# Designing a minibinder against a Psychrobacter alpha/beta fold hydrolase

The most distinctive residue at this site is a target histidine, which pairs with a binder strand through its backbone while its ring meets both polar and hydrophobic side chains. It belongs to an alpha/beta fold hydrolase from an unclassified Psychrobacter, and the sequence here may be just one domain of that protein.

Target sequence: MLTFDNEGIGESLSTELAKCSASLISWGRHDMPAVLDALQDEFPDATYHLIGHSAGGQLIGLMPNYQAIGSVFNVACSSGRIKNMGMPYKLKAMGFMDAFIPFTNLTLGYTPSDKIGMGEPLPRGVARQWREWCNGAGYIKTAFGKSIHTHFYDELSMPALWLGFSDDDIANSENMDDMIRVFKKNARRKAILRP

Starting minibinder, 85 residues: MSFFLIPTVPGKKKKVSVKLNFDVDGYDSDVDDDVDADDADADDNVLDIIVYITDDEDNGVDKVDIILFKGGKKLRRFIMYTPFR

All structures and rankings here are computed predictions of binding, with nothing measured at the bench. Each round mutates the template, meaning the best design so far, and is judged against it.

## The first strand and the central hydrophobic face

Round 1 makes Phe3Glu in the binder's first strand, and the design ranks worse. Phe3 nestles among target Phe4, Met32, Val35 and Gly56, whereas the glutamate variant cannot be placed reliably. The likely problem is the cost of burying a charge among nonpolar groups. The starting design remains the template.

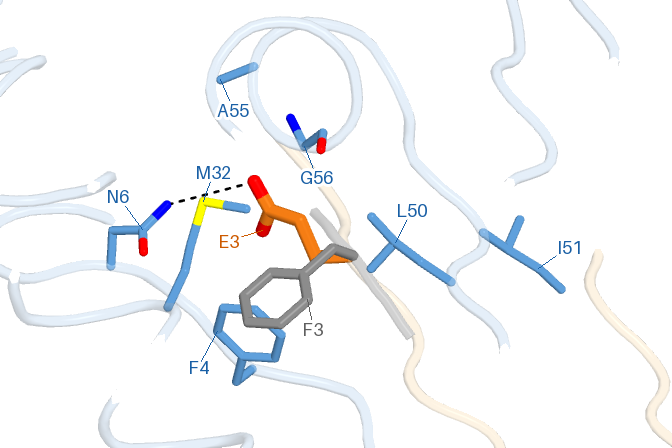
Phe3Glu near target Phe4, Met32, Leu50 and Gly56, with the old side chain gray, the new one orange and target residues blue. Throughout, dashed lines are the polar contacts of just the one model drawn; the description keeps to bonds found in a majority of the models.

Round 2, Ile66Tyr in the fourth strand, ranks better and becomes the template. Isoleucine touches only target Phe73, while tyrosine also reaches Ile51, so the larger ring probably covers this hydrophobic face more fully. Other contacts shift too: binder Phe22, Val64 and Met80 pick up target His53, His49 and Ser71, respectively, while binder Ile6 and Leu68 let go of target Ile51 and Leu163.

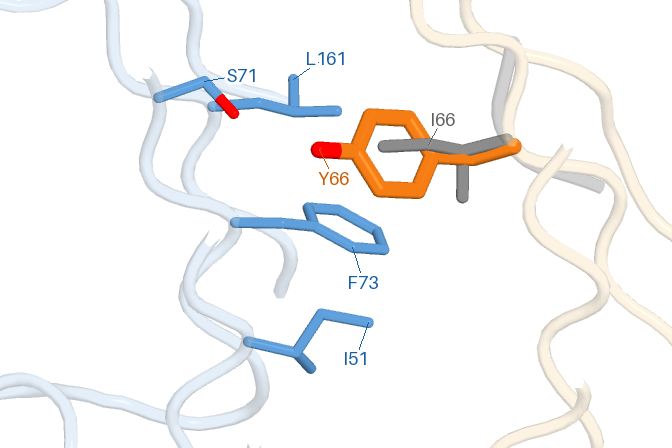
Ile66Tyr with target Ile51, Ser71, Phe73 and Leu161.

Round 3 combines Ile49Thr in the third strand with Thr82Val in the fifth, and ranks far worse. In the template, binder Ile49 rests against target Phe73, and Thr82 against target His49, Gly70 and Ser71. The variant has no dependable pose. One mutation adds a hydroxyl and the other removes one, and this round alone cannot separate their effects. Neither is kept.

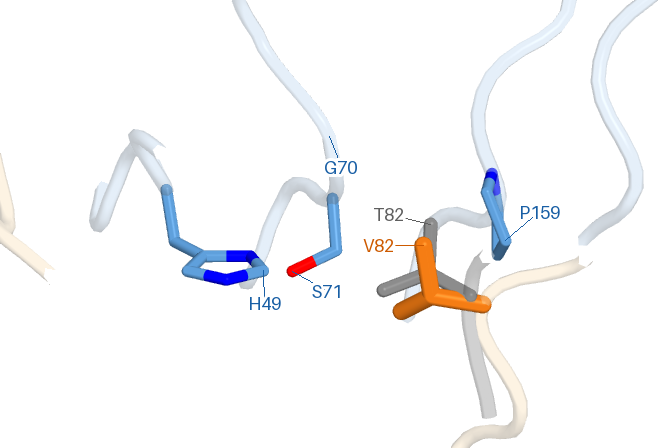
Thr82Val with target His49, Gly70, Ser71 and Pro159.

## The fifth strand and the third

With Met80Gly in the fifth strand, round 4 ranks worse. Methionine lies across target Ser71, Pro159, Ala160 and Leu161, while glycine only grazes Arg189. Binder Val64 also loses target His49. Removing the side chain presumably leaves a gap, and glycine may loosen the strand as well.

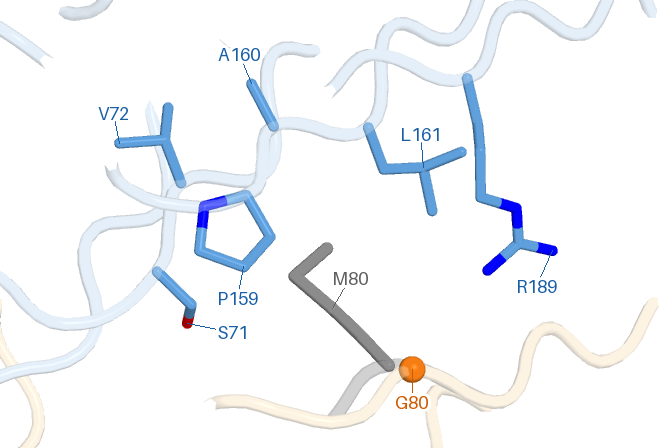
Met80Gly with target Ser71, Pro159, Ala160, Leu161 and Arg189.

Round 5 tries Met80Lys, which ranks worse than the template. Lysine forms a hydrogen bond to the backbone of target Val72 but gives up methionine's packing. Taken with glycine, this suggests that the position needs nonpolar bulk, which a long charged side chain does not replace. Met80 stays.

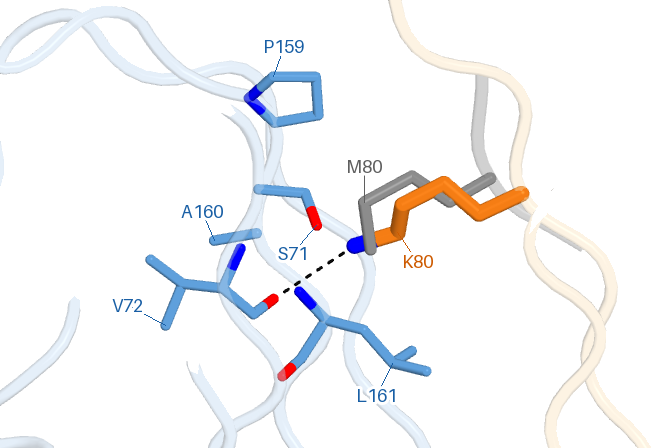
Met80Lys with target Ser71, Val72, Pro159, Ala160 and Leu161.

Round 6 takes Ile49Thr alone, and the result ranks far worse. Isoleucine's contact with target Phe73 gives way to a complex too uncertain to interpret. A smaller, polar side chain plausibly suits this hydrophobic face poorly, so Ile49 is retained. This mutation is enough to account for round 3, although the effect of Thr82Val by itself remains unknown.

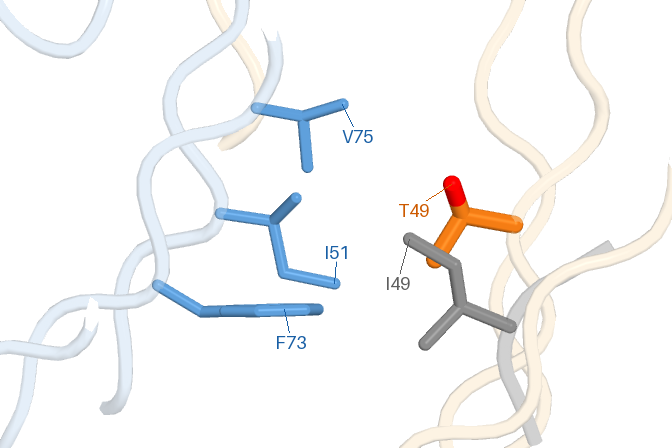
Ile49Thr with target Ile51, Phe73 and Val75.

## The loops, the tail and the target histidines

Round 7 pairs Val24Gln in a loop with Arg85Lys at the C-terminus. It ranks better, and both mutations enter the template. Neither residue at position 24 holds a steady target contact in this comparison. Arg85 only brushes target Thr47, whereas Lys85 hydrogen bonds to it through the binder's backbone. That points to a better seated tail, though the pair does not isolate either mutation.

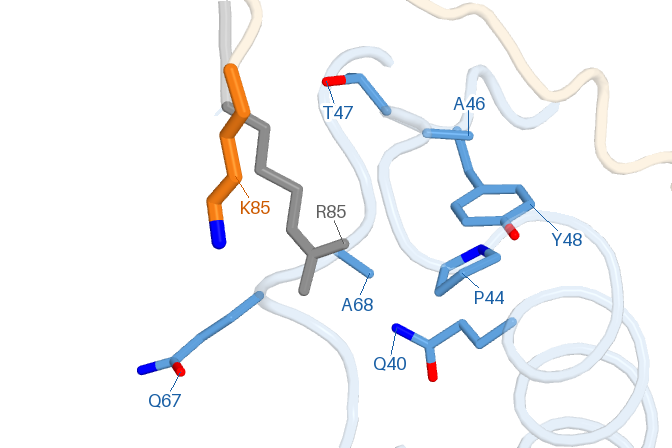
Arg85Lys with target Pro44, Ala46, Thr47 and Tyr48.

In round 8, Leu20Met in the second strand and Phe22Asn in the following loop together rank far worse. Met20 keeps leucine's contacts with target His53 and Val75 and adds Ile51. Phe22 covers target His53, Val75 and Phe165, but asparagine hardly reaches His53. The bond from binder Lys85 to target Thr47 also disappears. Losing the aromatic ring looks the likelier cause, but methionine may contribute, and both are dropped.

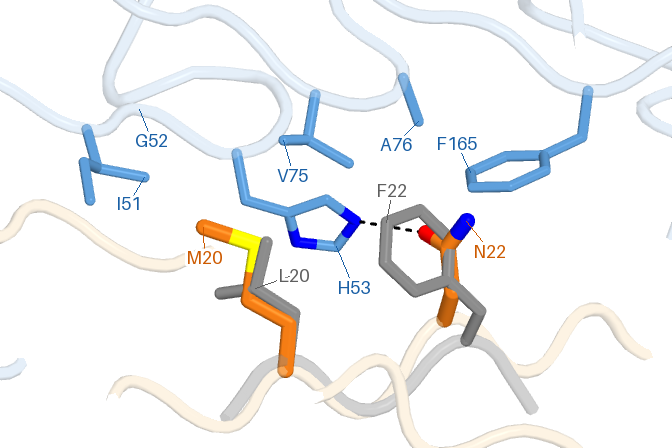
Leu20Met and Phe22Asn with target Ile51, His53, Val75 and Phe165.

Asp62Phe, in the fourth strand, ranks better in round 9 and is carried forward. Aspartate touches target His49 and hydrogen bonds to it. Phenylalanine gives up that bond and lies against both His49 and Thr47, while binder Leu75 loses its packing against target Leu193. A broad ring may be worth more here than a polar bond, since aspartate pays heavily to shed its water.

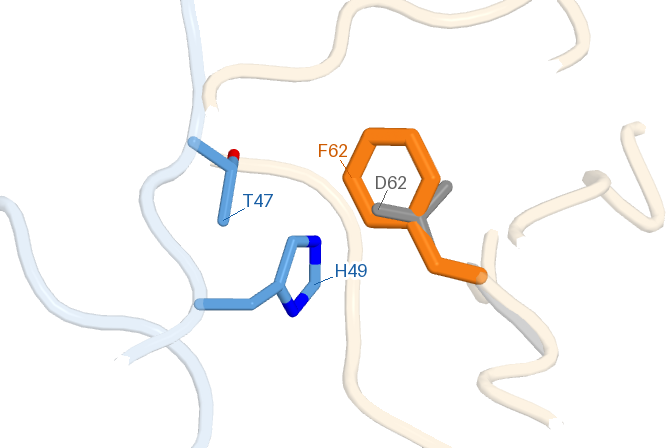
Asp62Phe with target Thr47 and His49.

Round 10 makes the loop mutation Asp25Glu, and the ranking is essentially unchanged. Neither acid engages the target consistently, so an extra methylene has little to act on. Binder Phe3 gains a contact with target Phe4 without evident benefit, and the template keeps Asp25.

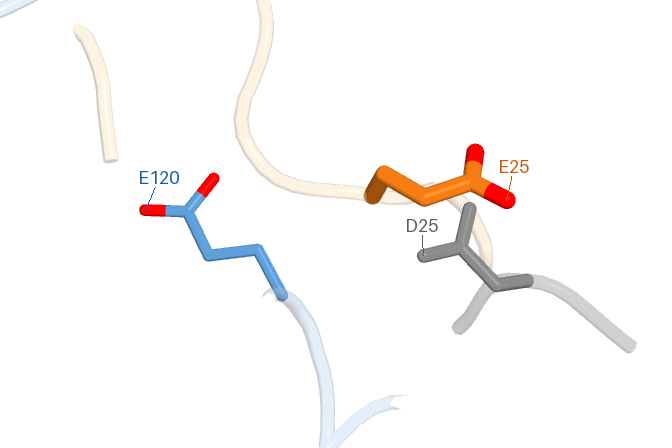
Asp25Glu near target Glu120, with the old binder overlaid on the new pose.

## Aromatic positions on the first and fourth strands

Round 11, Phe3Trp, ranks about level with the template. Tryptophan keeps the contacts with target Met32, Val35 and Gly56, adds Leu50, and hydrogen bonds to the backbone of target Phe4. The added contacts bring no clear gain. Alongside round 1, this suggests a pocket that accepts either aromatic ring but dislikes a carboxylate. Phe3 stays.

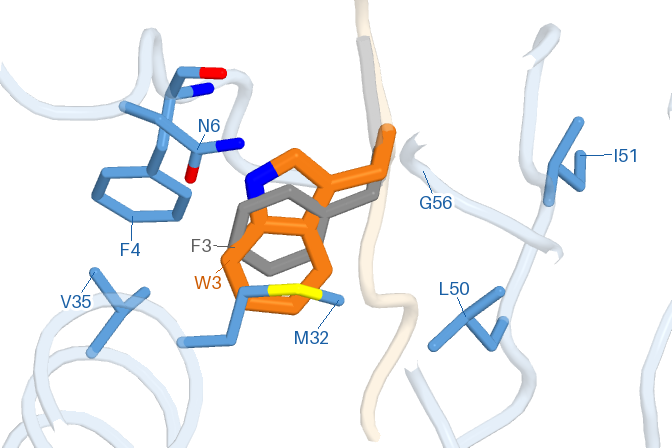
Phe3Trp with target Phe4, Met32, Val35, Leu50 and Gly56.

Phe62Tyr in round 12 makes little difference to the ranking. Both rings sit against target Thr47 and His49, and the hydroxyl finds no new partner on the target. This fits the idea that the ring supplies the advantage over aspartate. The template keeps Phe62.

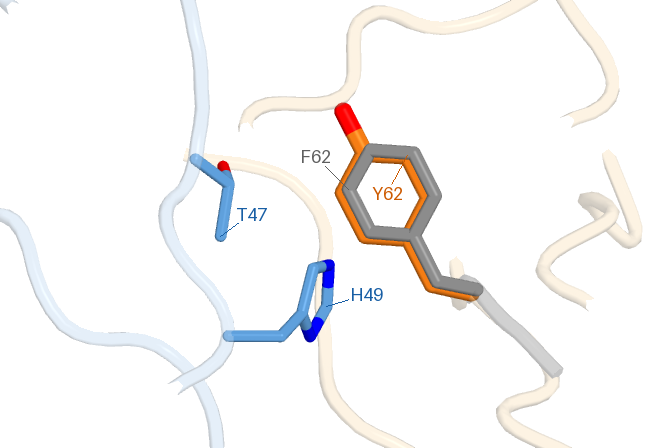
Phe62Tyr with target Thr47 and His49.

## The rim of the interface

Round 13 is the reversion Gln24Val, which ranks about the same. In the current template, Gln24 hydrogen bonds to the backbone of target Gly119, while valine makes no lasting contact. The bond appears dispensable, and Arg85Lys becomes the more probable source of the gain in round 7, although the background now includes Phe62. Gln24 remains.

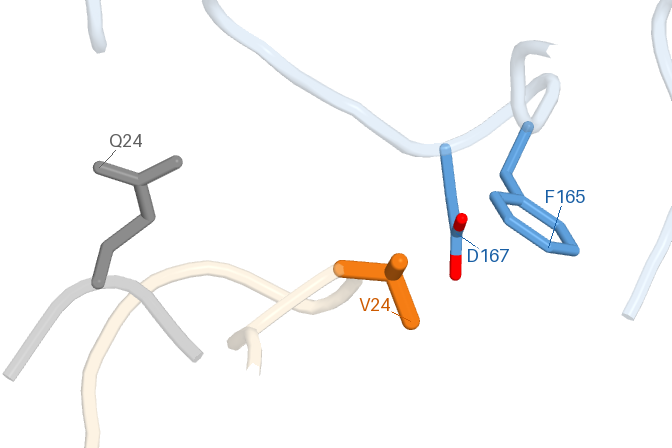
Gln24Val near target Phe165 and Asp167, with the old binder overlaid on the new pose.

Round 14 brings together Leu75Phe in the fifth strand and Lys85Leu in the tail, and ranks far worse. In the template, Leu75 only skims target Phe165 and Leu193, and Lys85 now hydrogen bonds to the backbones of target Pro44 and Ala46. The variant's placement is unreliable. Leucine may forfeit the tail's polar bonds, or phenylalanine may crowd its neighbors, but the two effects cannot be told apart. Both mutations are discarded.

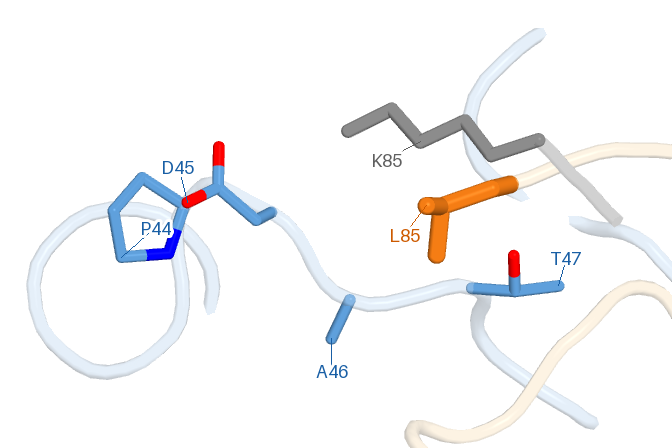
Lys85Leu near target Pro44, Asp45, Ala46 and Thr47, with the variant overlaid on the earlier design's pose.

With Arg76Ile in the fifth strand, round 15 ranks worse, so Arg76 stays. Both side chains lean on target Leu193, and binder Met1 and Phe3 even gain contacts with target Asn6 and Phe4, respectively. The contacts do not explain this result.

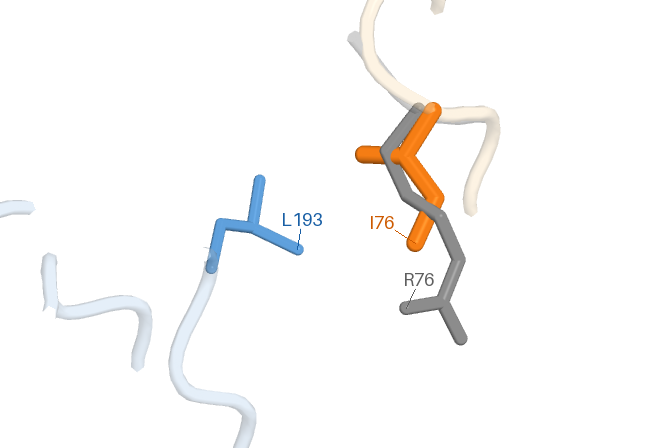
Arg76Ile with target Leu193.

## The whole interface

The best design is the template from round 9, carrying Val24Gln, Asp62Phe, Ile66Tyr and Arg85Lys. It ranks far better than the start, and its interface is predicted with confidence.

Final sequence: MSFFLIPTVPGKKKKVSVKLNFDQDGYDSDVDDDVDADDADADDNVLDIIVYITDDEDNGVFKVDYILFKGGKKLRRFIMYTPFK

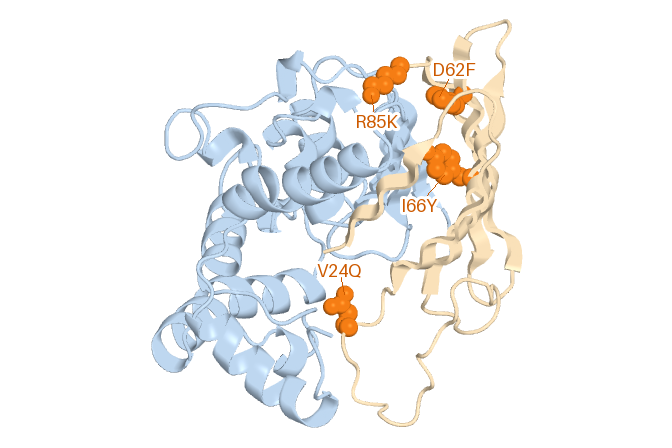
The final complex, with the target pale blue, the binder pale orange and side chains that differ from the start as orange spheres.

The predictions favor a binder whose first strand pairs, backbone to backbone, with the target strand from Thr47 to His53, while its other strands cover the neighboring surface with mostly hydrophobic side chains. They prefer aromatic rings at several binder positions: phenylalanine or tryptophan at 3 by target Met32 and Val35, phenylalanine or tyrosine at 62 over target Thr47 and His49, and tyrosine at 66 across target Ile51 and Phe73.

They also favor nonpolar bulk from binder Ile49 against target Phe73, and from Met80 against target Pro159 to Leu161. Binder Phe22 and Lys85 look worth keeping, though that evidence comes from paired mutations, and arginine is preferred to isoleucine at 76. Loop positions 24 and 25 tolerate the changes tried. The substitutions to avoid are glutamate at 3, threonine at 49, and glycine or lysine at 80, each of which puts polarity or empty space where the modelled interface relies on hydrophobic packing.